# Side-chain changes in a minibinder against Acropora Ufd4

The target was the E3 ubiquitin-protein ligase Ufd4 from Acropora.

Target sequence, possibly a single domain: MNPLRTGIIRATRSSDERGTARLILENELEGGIVNTTMARSYSWWCVDLTENYVLYLTHYTLRHGQQHRSSFLSNWRLEGSVDGCKWTTLKNHRNDCGLANCETNSIYCTCTWAIDNHCNAFRYFRILQTGKNSSGRLGICLSGIELYGMLVEIDS

Starting binder sequence: MNIDDILTPKRRETVLEIMAEGRIPRDEDGEPIGKPLLTFKKGDDEPVIREPIKNPDALRRRARRR

The two are predicted to dock like this:
């Protein structure tokens, strides 16, 4: 059996305005979906690989949370954690235009980044908004995340 | 079980060597399409290395654009 297909990745977020935290894990989206937190300072969105896995992250992809080309996440940190409490910054994004400048042939814009810290493995990965989005507003609008790297399974 | 029980300094070094020698596979568009799965048995410093696992979601999104 494929371990990744049997692993259940969990998603949580700081608040709910539209959609759900778990929708960020969906492969395909129908048009018209909007997936966003409330417009609050220090909004966050977290994925948990569960107790069976840790990942040495090398790259990650985000998918914008709506078809409309506005309110792109622009100021955030990607963070990793082994316990969900103490967080390590993996990449700092300041006025990052990757999602806004995507060459869109897709219903929803995407962008992929390499990260700076790949010497440690983590169970939890979090997007923490650190400043306003492309519309000058707070809140995180995302519909997808994909994590790449060296996956380590805990085996008894 | 915490990560320090699984990823001892020796095992961490081994993972980093594998990463430095084996690159993440990429599709024809340069997108990552798989990742090795390493499994350490309790007490062992040699992992069981499995074939890269393709990420069908990333590949499907790219294929639909083409």
């Amino acid at each position: 059996m494929n371990p990744l297909r049997t692993g259940i990745i969990r998603a949580t977020r700081s608040s709910d305005e539209r959609g759900t935290a778990r929708l960020i894990l969906e492969n395909e989206l129908e048009g018209g979906i909007v997936n966003t937190t409330m417009a609050r300072s220090y909004s966050w969105w977290c994925v948990d690989l569960t107790e069976n896995y840790v990942l040495y992250l090398t790259h990650y992809t985000l998918r914008h949370g709506q078809q409309h080309r506005s309110s792109f996440l622009s100021n955030w940190r990607l963070e990793g954690s082994v316990d969900g409490c103490k967080w390590t910054t993996l990449k700092n994004h300041r006025n990052d235009c990757g999602l806004a400048n995507c060459e869109t042939n897709s219903i929803y814009c995407t962008c992929t980044w390499a990260i700076d810290n790949h010497c440690n493995a983590f169970r939890y990965f979090r997007i923490l908004q650190t400043g306003k989005n492309s519309s000058g507003r707070l809140g995180i609008c995302l519909s997808g995340i994909e994590l790449y790297g060296m996956l380590v399974e805990i085996d008894s | 079980m915490n990560i320090d029980d699984i990823l001892t300094p020796k095992r961490r070094e081994t993972v980093l060597e594998i990463m430095a020698e084996g690159r993440i596979p990429r599709d024809e568009d340069g997108e990552p399409i798989g990742k090795p799965l390493l499994t350490f048995k309790k007490g062992d410093d040699e992992p069981v290395i499995r074939e890269p696992i393709k990420n069908p979601d990333a590949l499907r999104r790219r294929a639909r654009r083409r």

All structures and binding effects described here were predicted computationally, and none was measured.

## Leucine 7 to arginine and arginine 65 to lysine

The first candidate changed binder Leu7, a loop residue resting on target Tyr56, and binder Arg65, which had no stable contact from the second helix. Its predicted binding fell far below that of the running best, the starting design. No reliable complex emerged, possibly because a charged arginine suited the aromatic surface of Tyr56 less well than leucine.

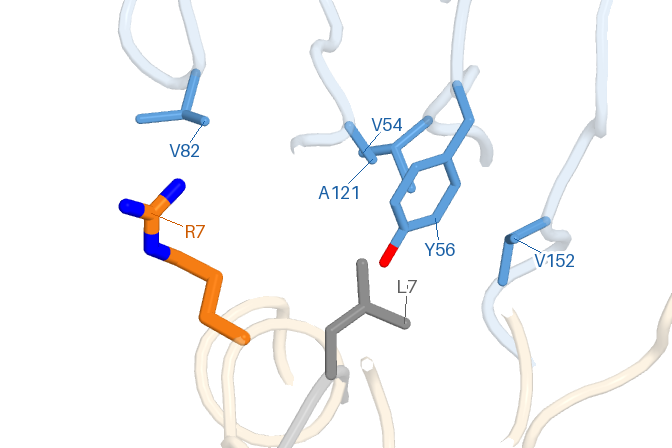
Leucine 7 to arginine, overlaid on the earlier pose, with the old side chain gray, the new one orange and target residues including Val54 and Tyr56 blue. In every panel, a dashed line is a polar contact in that particular model; the description keeps to bonds found in a majority of the models.

## Isoleucine 18 to lysine and phenylalanine 40 to leucine

Ile18, in the binder's first helix, grazed target Met150, while Phe40, in its strand, lay against target Val152. With both replaced, modelled binding worsened greatly. The binder's placement became uncertain, perhaps through loss of the ring, a new charge beside the methionine, or both.

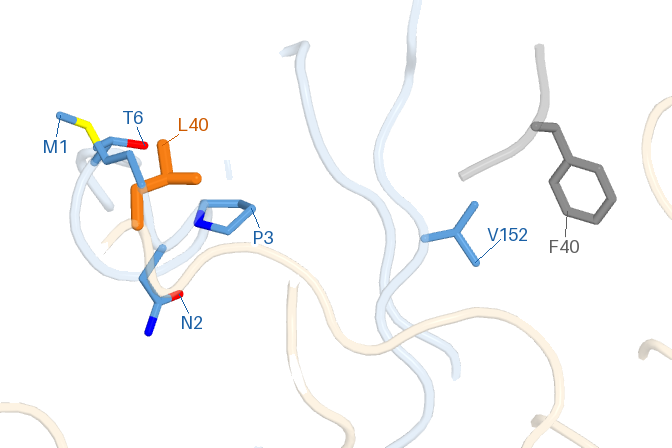
Phenylalanine 40 to leucine, overlaid near target Met1, Asn2 and Val152.

## Leucine 16 to tyrosine and aspartate 57 to leucine

From the binder's helices, Leu16 touched target Tyr56 and Cys119, and Asp57 touched target Asn27. The prediction for this pair was weaker binding than the running best, with no dependable structure. Tyrosine may have crowded the leucine's site, or the new leucine may have suited its polar neighbour poorly.

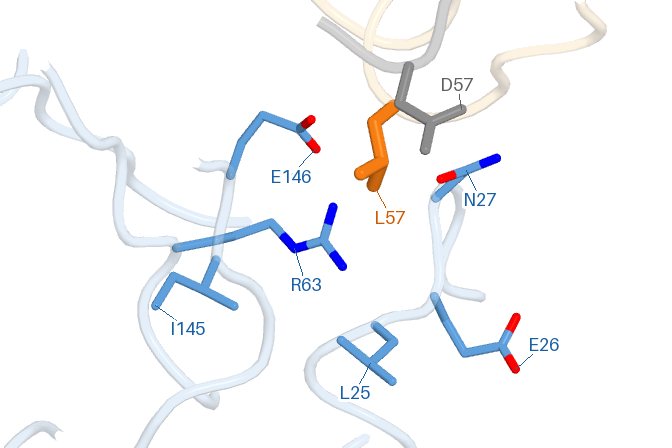
Aspartate 57 to leucine, overlaid near target Asn27, Arg63 and Glu146.

## Arginine 12 to glutamate

Binder Arg12, in the first helix, hydrogen-bonded to the backbone of target Cys119. The computed verdict on glutamate was sharply reduced binding. Its contacts could not be established, but a carboxylate cannot donate a hydrogen bond to a backbone carbonyl as arginine can, which may explain the loss.

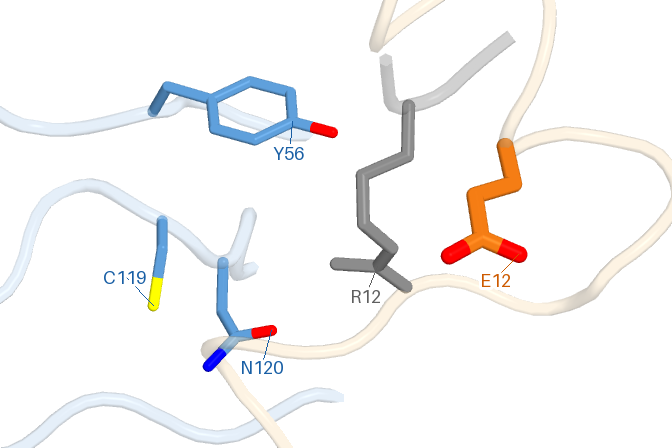
Arginine 12 to glutamate, overlaid near target Tyr56, Cys119 and Asn120.

## Methionine 19 to lysine and lysine 35 to tyrosine

Binder Met19, in the first helix, nestled against target Tyr56, His118 and Met150. Binder Lys35, in a loop, touched target Leu4 and hydrogen-bonded to the Leu147 backbone. Changing both loosened the predicted hold and left the binding mode unresolved. A charge in methionine's largely nonpolar site was a plausible cause, though tyrosine may have contributed.

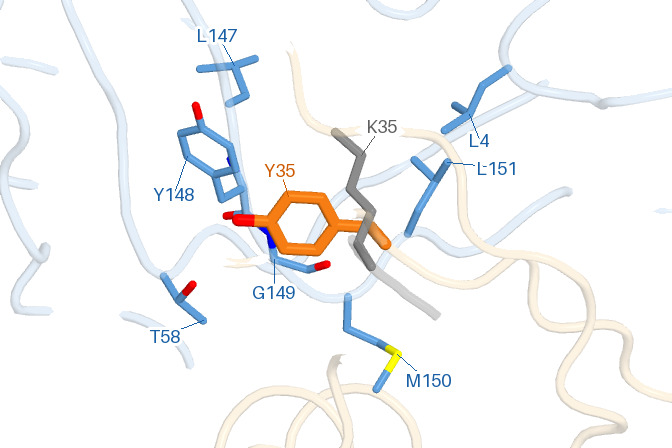
Lysine 35 to tyrosine, overlaid near target Leu4, Leu147 and Leu151.

## Arginine 61 to histidine

Binder Arg61, in the second helix, had no lasting target contact. According to the model, histidine probably left recognition intact, and it was not adopted. It likewise found no partner. Elsewhere, binder Lys35, Leu59 and Arg60 gained contacts with target Gly149, Thr61 and Tyr148, respectively, without evident benefit.

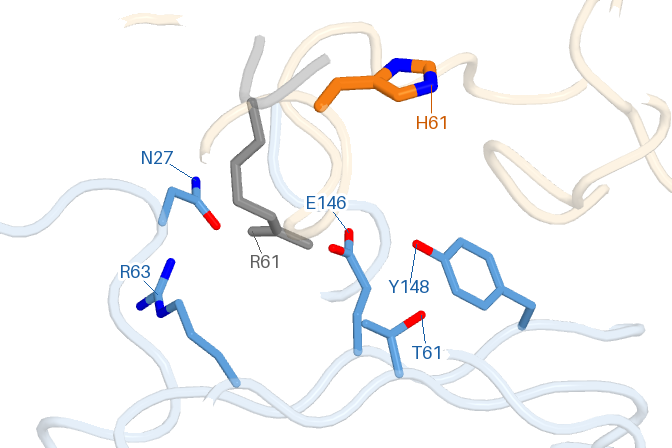
Arginine 61 to histidine, with target Thr61, Arg63 and Glu146.

## Glutamate 31 to alanine and phenylalanine 40 to isoleucine

Binder loop residue Glu31 had no consistent partner, whereas binder Phe40 met target Val152. The doubly changed candidate was predicted to underperform the running best by a wide margin. It could not be placed reliably, perhaps because the smaller, branched isoleucine could not cover the same surface as a flat ring.

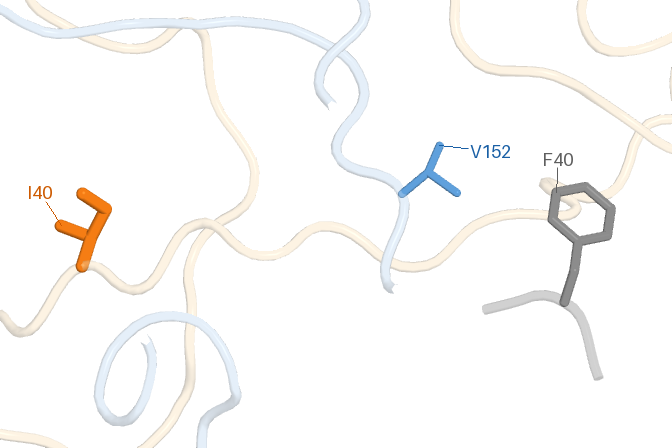
Phenylalanine 40 to isoleucine, overlaid near target Val152.

## Arginine 60 to tyrosine

Binder Arg60, in the second helix, did not steadily engage the target. With tyrosine there, modelled binding held about level, and the running best was retained. The ring reached target Thr61, a contact apparently too minor to matter.

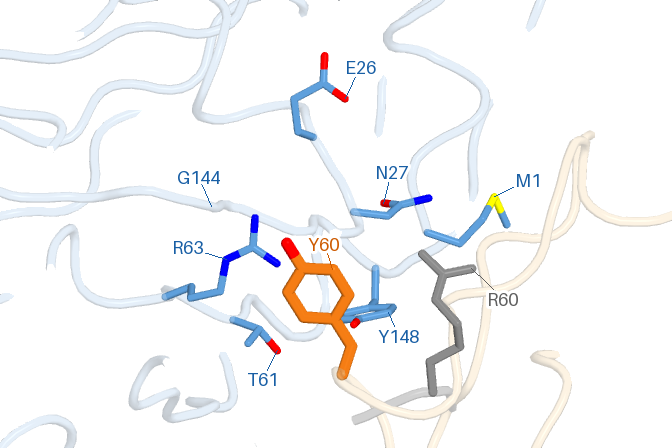
Arginine 60 to tyrosine, overlaid near target Thr61, Arg63 and Tyr148.

## Threonine 39 to aspartate and arginine 64 to aspartate

Binder Thr39, in the strand, hydrogen-bonded to target Glu153 and touched Asp155, while binder Arg64 had no regular contact. The prediction for the two aspartates was greatly weakened binding. No trustworthy complex resulted. Repulsion between binder Asp39 and those acidic target residues was a likely reason, although the changes were not separated.

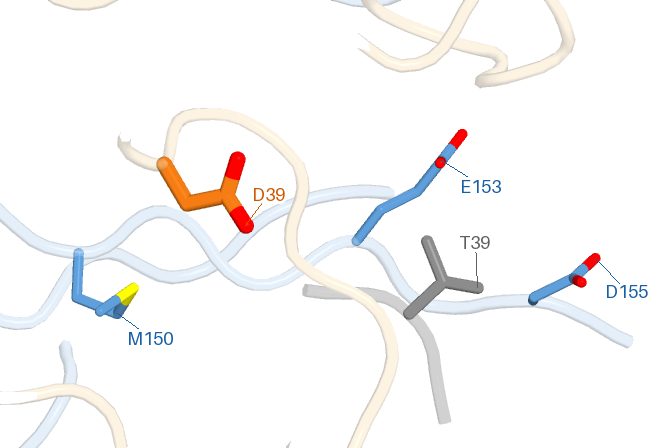
Threonine 39 to aspartate, overlaid near target Glu153 and Asp155.

## Leucine 38 to histidine

Binder Leu38 leaned on target Met150 while its backbone paired with target Leu151 and Glu153, joining strand to strand. The computed verdict on histidine was much poorer binding. The bound arrangement was uncertain, but a polar ring probably matched the methionine less well than hydrophobic leucine.

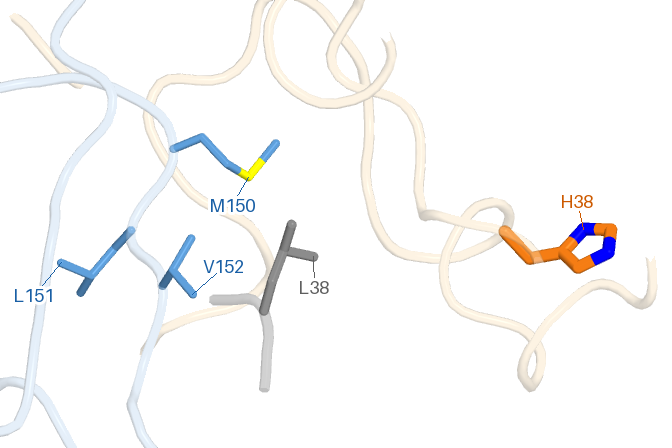
Leucine 38 to histidine, overlaid near target Met150, Leu151 and Val152.

## Proline 36 to valine and asparagine 55 to tyrosine

Binder Pro36, in the strand, touched target Met150 and paired with the Leu151 backbone. Binder Asn55, in a loop, hydrogen-bonded to target Glu146 and touched Tyr148. Together the changes tightened the predicted hold, and both entered the running best.

Val36 kept proline's contacts and added a backbone hydrogen bond to target Gly149, while Tyr55 lay against target Glu146 and Tyr148. Valine has the backbone NH that proline lacks, so longer strand pairing was a plausible explanation, though neither change was tested alone.

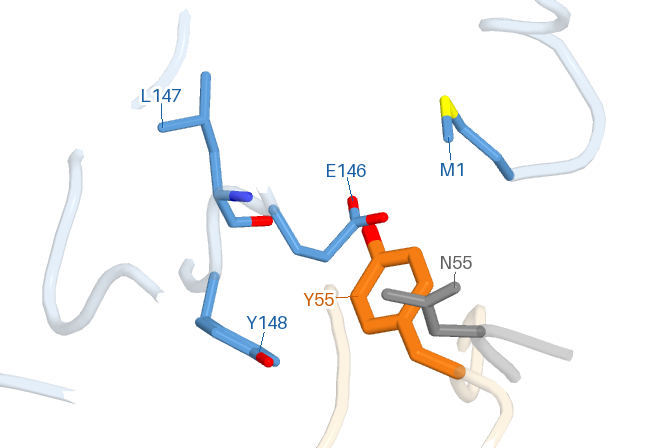
Asparagine 55 to tyrosine, with target Glu146, Leu147 and Tyr148.

## Leucine 38 to glutamine

Binder Leu38 still covered target Met150 and paired with target Leu151 and Glu153. According to the model, glutamine probably impaired recognition severely. No clear binding mode remained. As with histidine, the likely problem was a polar side chain at a hydrophobic site.

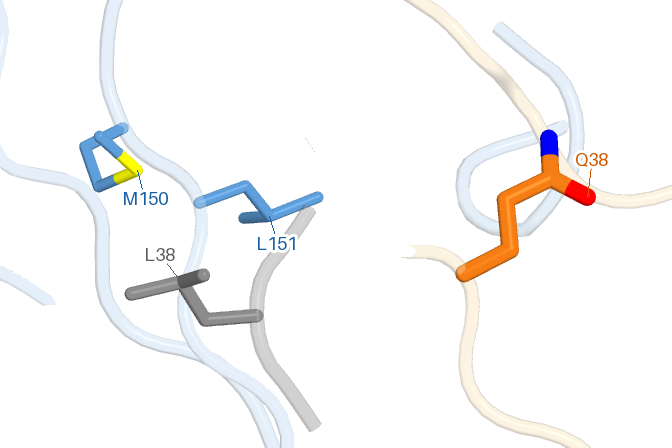
Leucine 38 to glutamine, overlaid near target Met150 and Leu151.

## Phenylalanine 40 to leucine and arginine 60 to glutamate

Binder Phe40 touched target Val152 and now paired with the backbone of Glu153 and Asp155. Binder Arg60 only brushed target Thr61, Thr110, Thr112 and Tyr148. This candidate's predicted binding lagged far behind the running best, and its contacts were indeterminate. Since position 60 had tolerated tyrosine, suspicion fell on the lost ring, although the charge reversal could also have mattered.

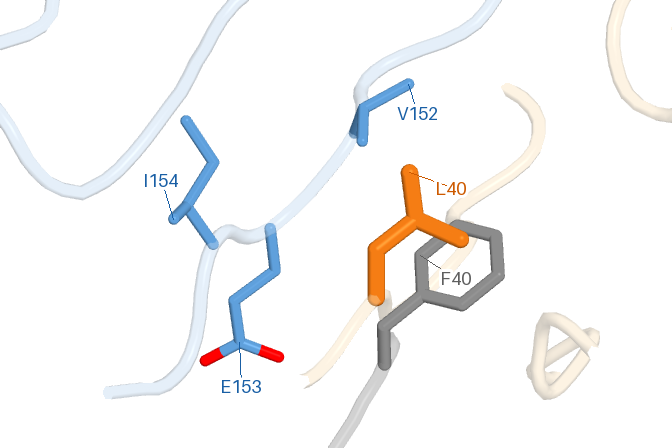
Phenylalanine 40 to leucine, with target Val152, Glu153 and Ile154.

## Valine 15 to tyrosine and isoleucine 24 to glutamine

Binder Val15, in the first helix, fitted against target Tyr56 and Val152, and binder loop residue Ile24 covered target Gly149. With both changed, modelled binding worsened markedly, and no convincing complex formed. Tyrosine may have been too large, or glutamine too polar, for these close contacts.

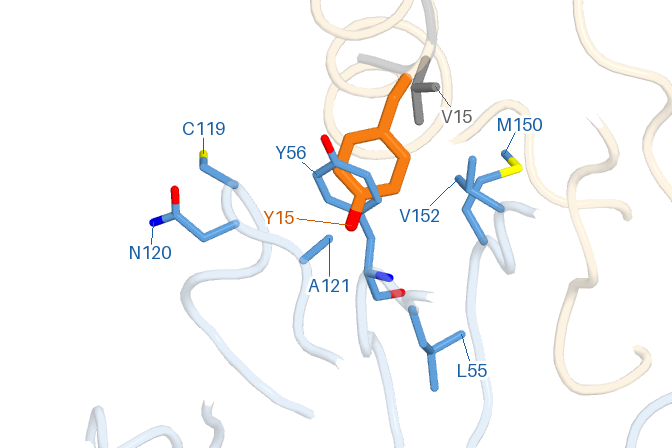
Valine 15 to tyrosine, overlaid near target Tyr56, Met150 and Val152.

## Lysine 35 to isoleucine

Binder Lys35 now lay among target Leu4, Leu55, Tyr148 and Leu151 and hydrogen-bonded to the Leu147 backbone. The prediction for isoleucine was greatly improved binding, and this candidate became the running best.

Ile35 pressed against target Tyr148 and Leu151 without that hydrogen bond. Binder Pro32, Tyr55 and Leu59 also gained contacts with target Tyr148, Asn2 and Thr61, respectively. A compact hydrophobic side chain probably avoided the cost of burying a charge among leucines. The bulkier tyrosine tried earlier had been paired with another change, so its own effect remained unknown.

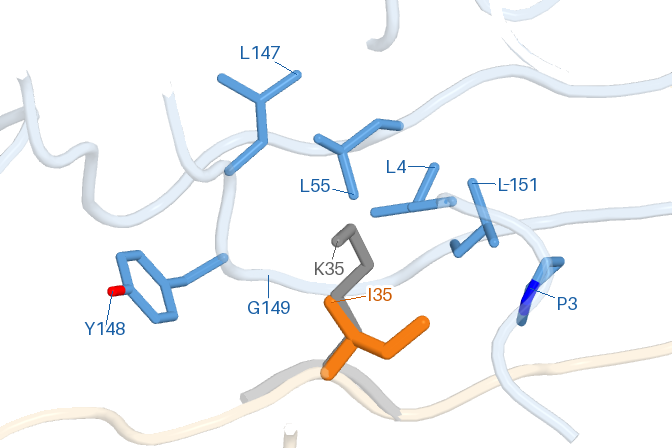
Lysine 35 to isoleucine, with target Leu4, Tyr148 and Leu151.

## Methionine 1 to tyrosine

Binder Met1 rested on target Ile154. The computed verdict on tyrosine was essentially unchanged binding, and methionine stayed. Tyr1 kept that contact, touched target Glu51 and hydrogen-bonded to its backbone. Losses elsewhere, including binder Leu7 against target Val54, may have offset the gains.

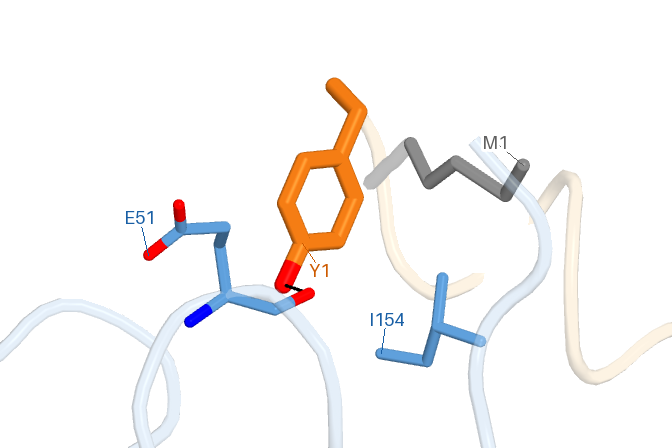
Methionine 1 to tyrosine, overlaid near target Glu51 and Ile154.

## Leucine 38 to lysine and leucine 59 to tyrosine

Binder Leu38 sat on target Met150 within the paired strand. Binder Leu59, in the second helix, touched target Thr61, Arg63 and Gly144 through Glu146, its backbone hydrogen-bonding to the last. Replacing both made the predicted hold much looser.

Lys38 preserved leucine's contacts, while Tyr59 lost target Thr61 and traded the Glu146 hydrogen bond for one to the Ile145 backbone. These shifts hardly explained so large a drop. Charge beside target Met150 may have been costly, consistent with the other polar replacements of Leu38.

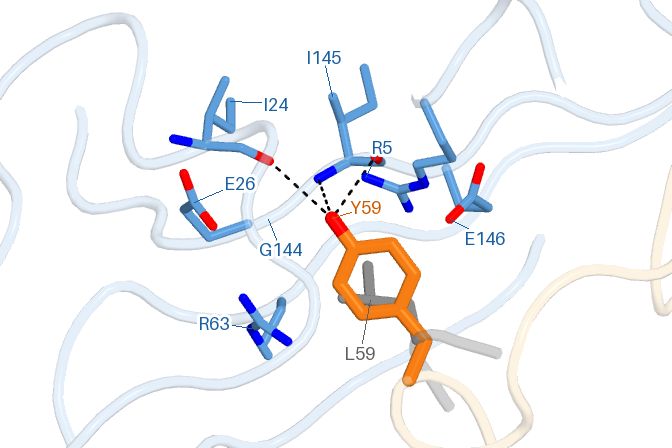
Leucine 59 to tyrosine, with target Arg63, Ile145 and Glu146.

## Tyrosine 55 to asparagine and arginine 62 to alanine

Binder Tyr55 touched target Asn2, Glu146 and Tyr148 and hydrogen-bonded to the Leu147 backbone. Binder Arg62, in the second helix, had no stable partner. According to the model, restoring asparagine and introducing alanine probably enhanced recognition, and both were carried forward.

Asn55 hydrogen-bonded to target Arg5 and still touched Glu146 and Tyr148, while Ala62 stayed unengaged. Binder Ile6, Pro32 and Asp57 gained contacts as Leu59 lost some. The contacts did not reveal which change helped, but the result suggested that the earlier gain had not required Tyr55.

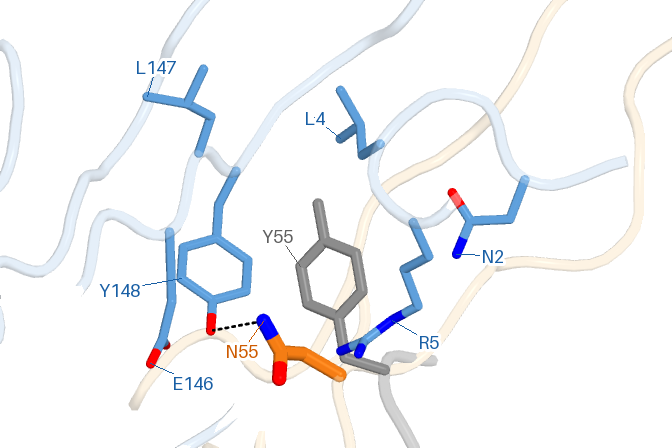
Tyrosine 55 to asparagine, with target Arg5, Glu146 and Tyr148.

## Arginine 26 to glutamate and phenylalanine 40 to asparagine

Binder loop residue Arg26 skimmed target His59. Binder Phe40 covered target Val152 and Ile154 and paired with the backbone of Glu153 and Asp155. The candidate was predicted to fall far short of the running best and had no well-defined position. Putting a small polar group on that hydrophobic surface was the likelier cause, though Glu26 could not be excluded.

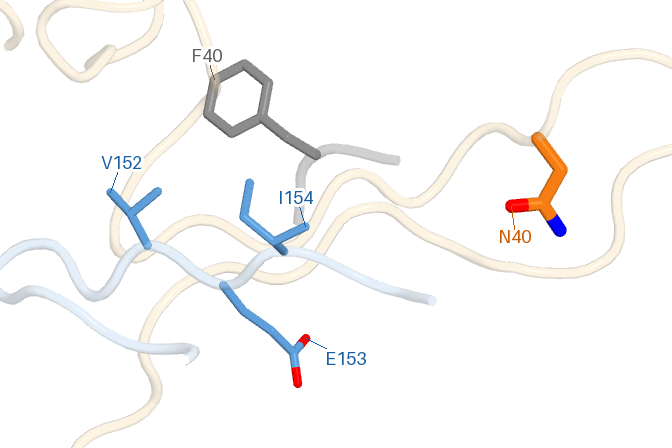
Phenylalanine 40 to asparagine, overlaid near target Val152, Glu153 and Ile154.

## The final design and the target's preferences

The best design overall carried lysine 35 to isoleucine, proline 36 to valine and arginine 62 to alanine. Its predicted binding was far better than that of the start, and its interface was modelled with confidence.

Final binder sequence: MNIDDILTPKRRETVLEIMAEGRIPRDEDGEPIGIVLLTFKKGDDEPVIREPIKNPDALRRAARRR

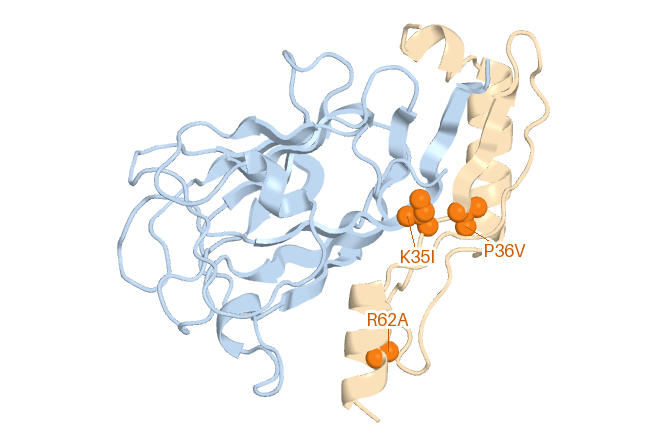
The final complex, with the target pale blue, the binder pale orange and side chains differing from the start as orange spheres.

The predictions favored a binder strand at positions 36 to 40, paired with the target backbone from Gly149 to Asp155. The clearest gain came just before it, from hydrophobic Ile35 against target Tyr148 and Leu151. Within the strand, they favored hydrophobic Leu38 over target Met150 and, on the evidence of paired changes, a backbone NH at 36, neutral Thr39 beside the target's acidic residues, and aromatic Phe40 over target Val152 and Ile154.

They also favored keeping binder Leu7, Val15, Leu16 and Met19 as a nonpolar, nonaromatic cluster around target Tyr56, though none was changed alone, and keeping binder Arg12 as a donor to the target Cys119 backbone. Binder positions 1, 60 and 61 each tolerated a replacement without benefit.

The changes most clearly disfavored were polar side chains at binder position 38 and glutamate at 12. Paired changes also argued against losing the ring at 40, placing an acid at 39, and adding charge or bulk to the cluster around target Tyr56.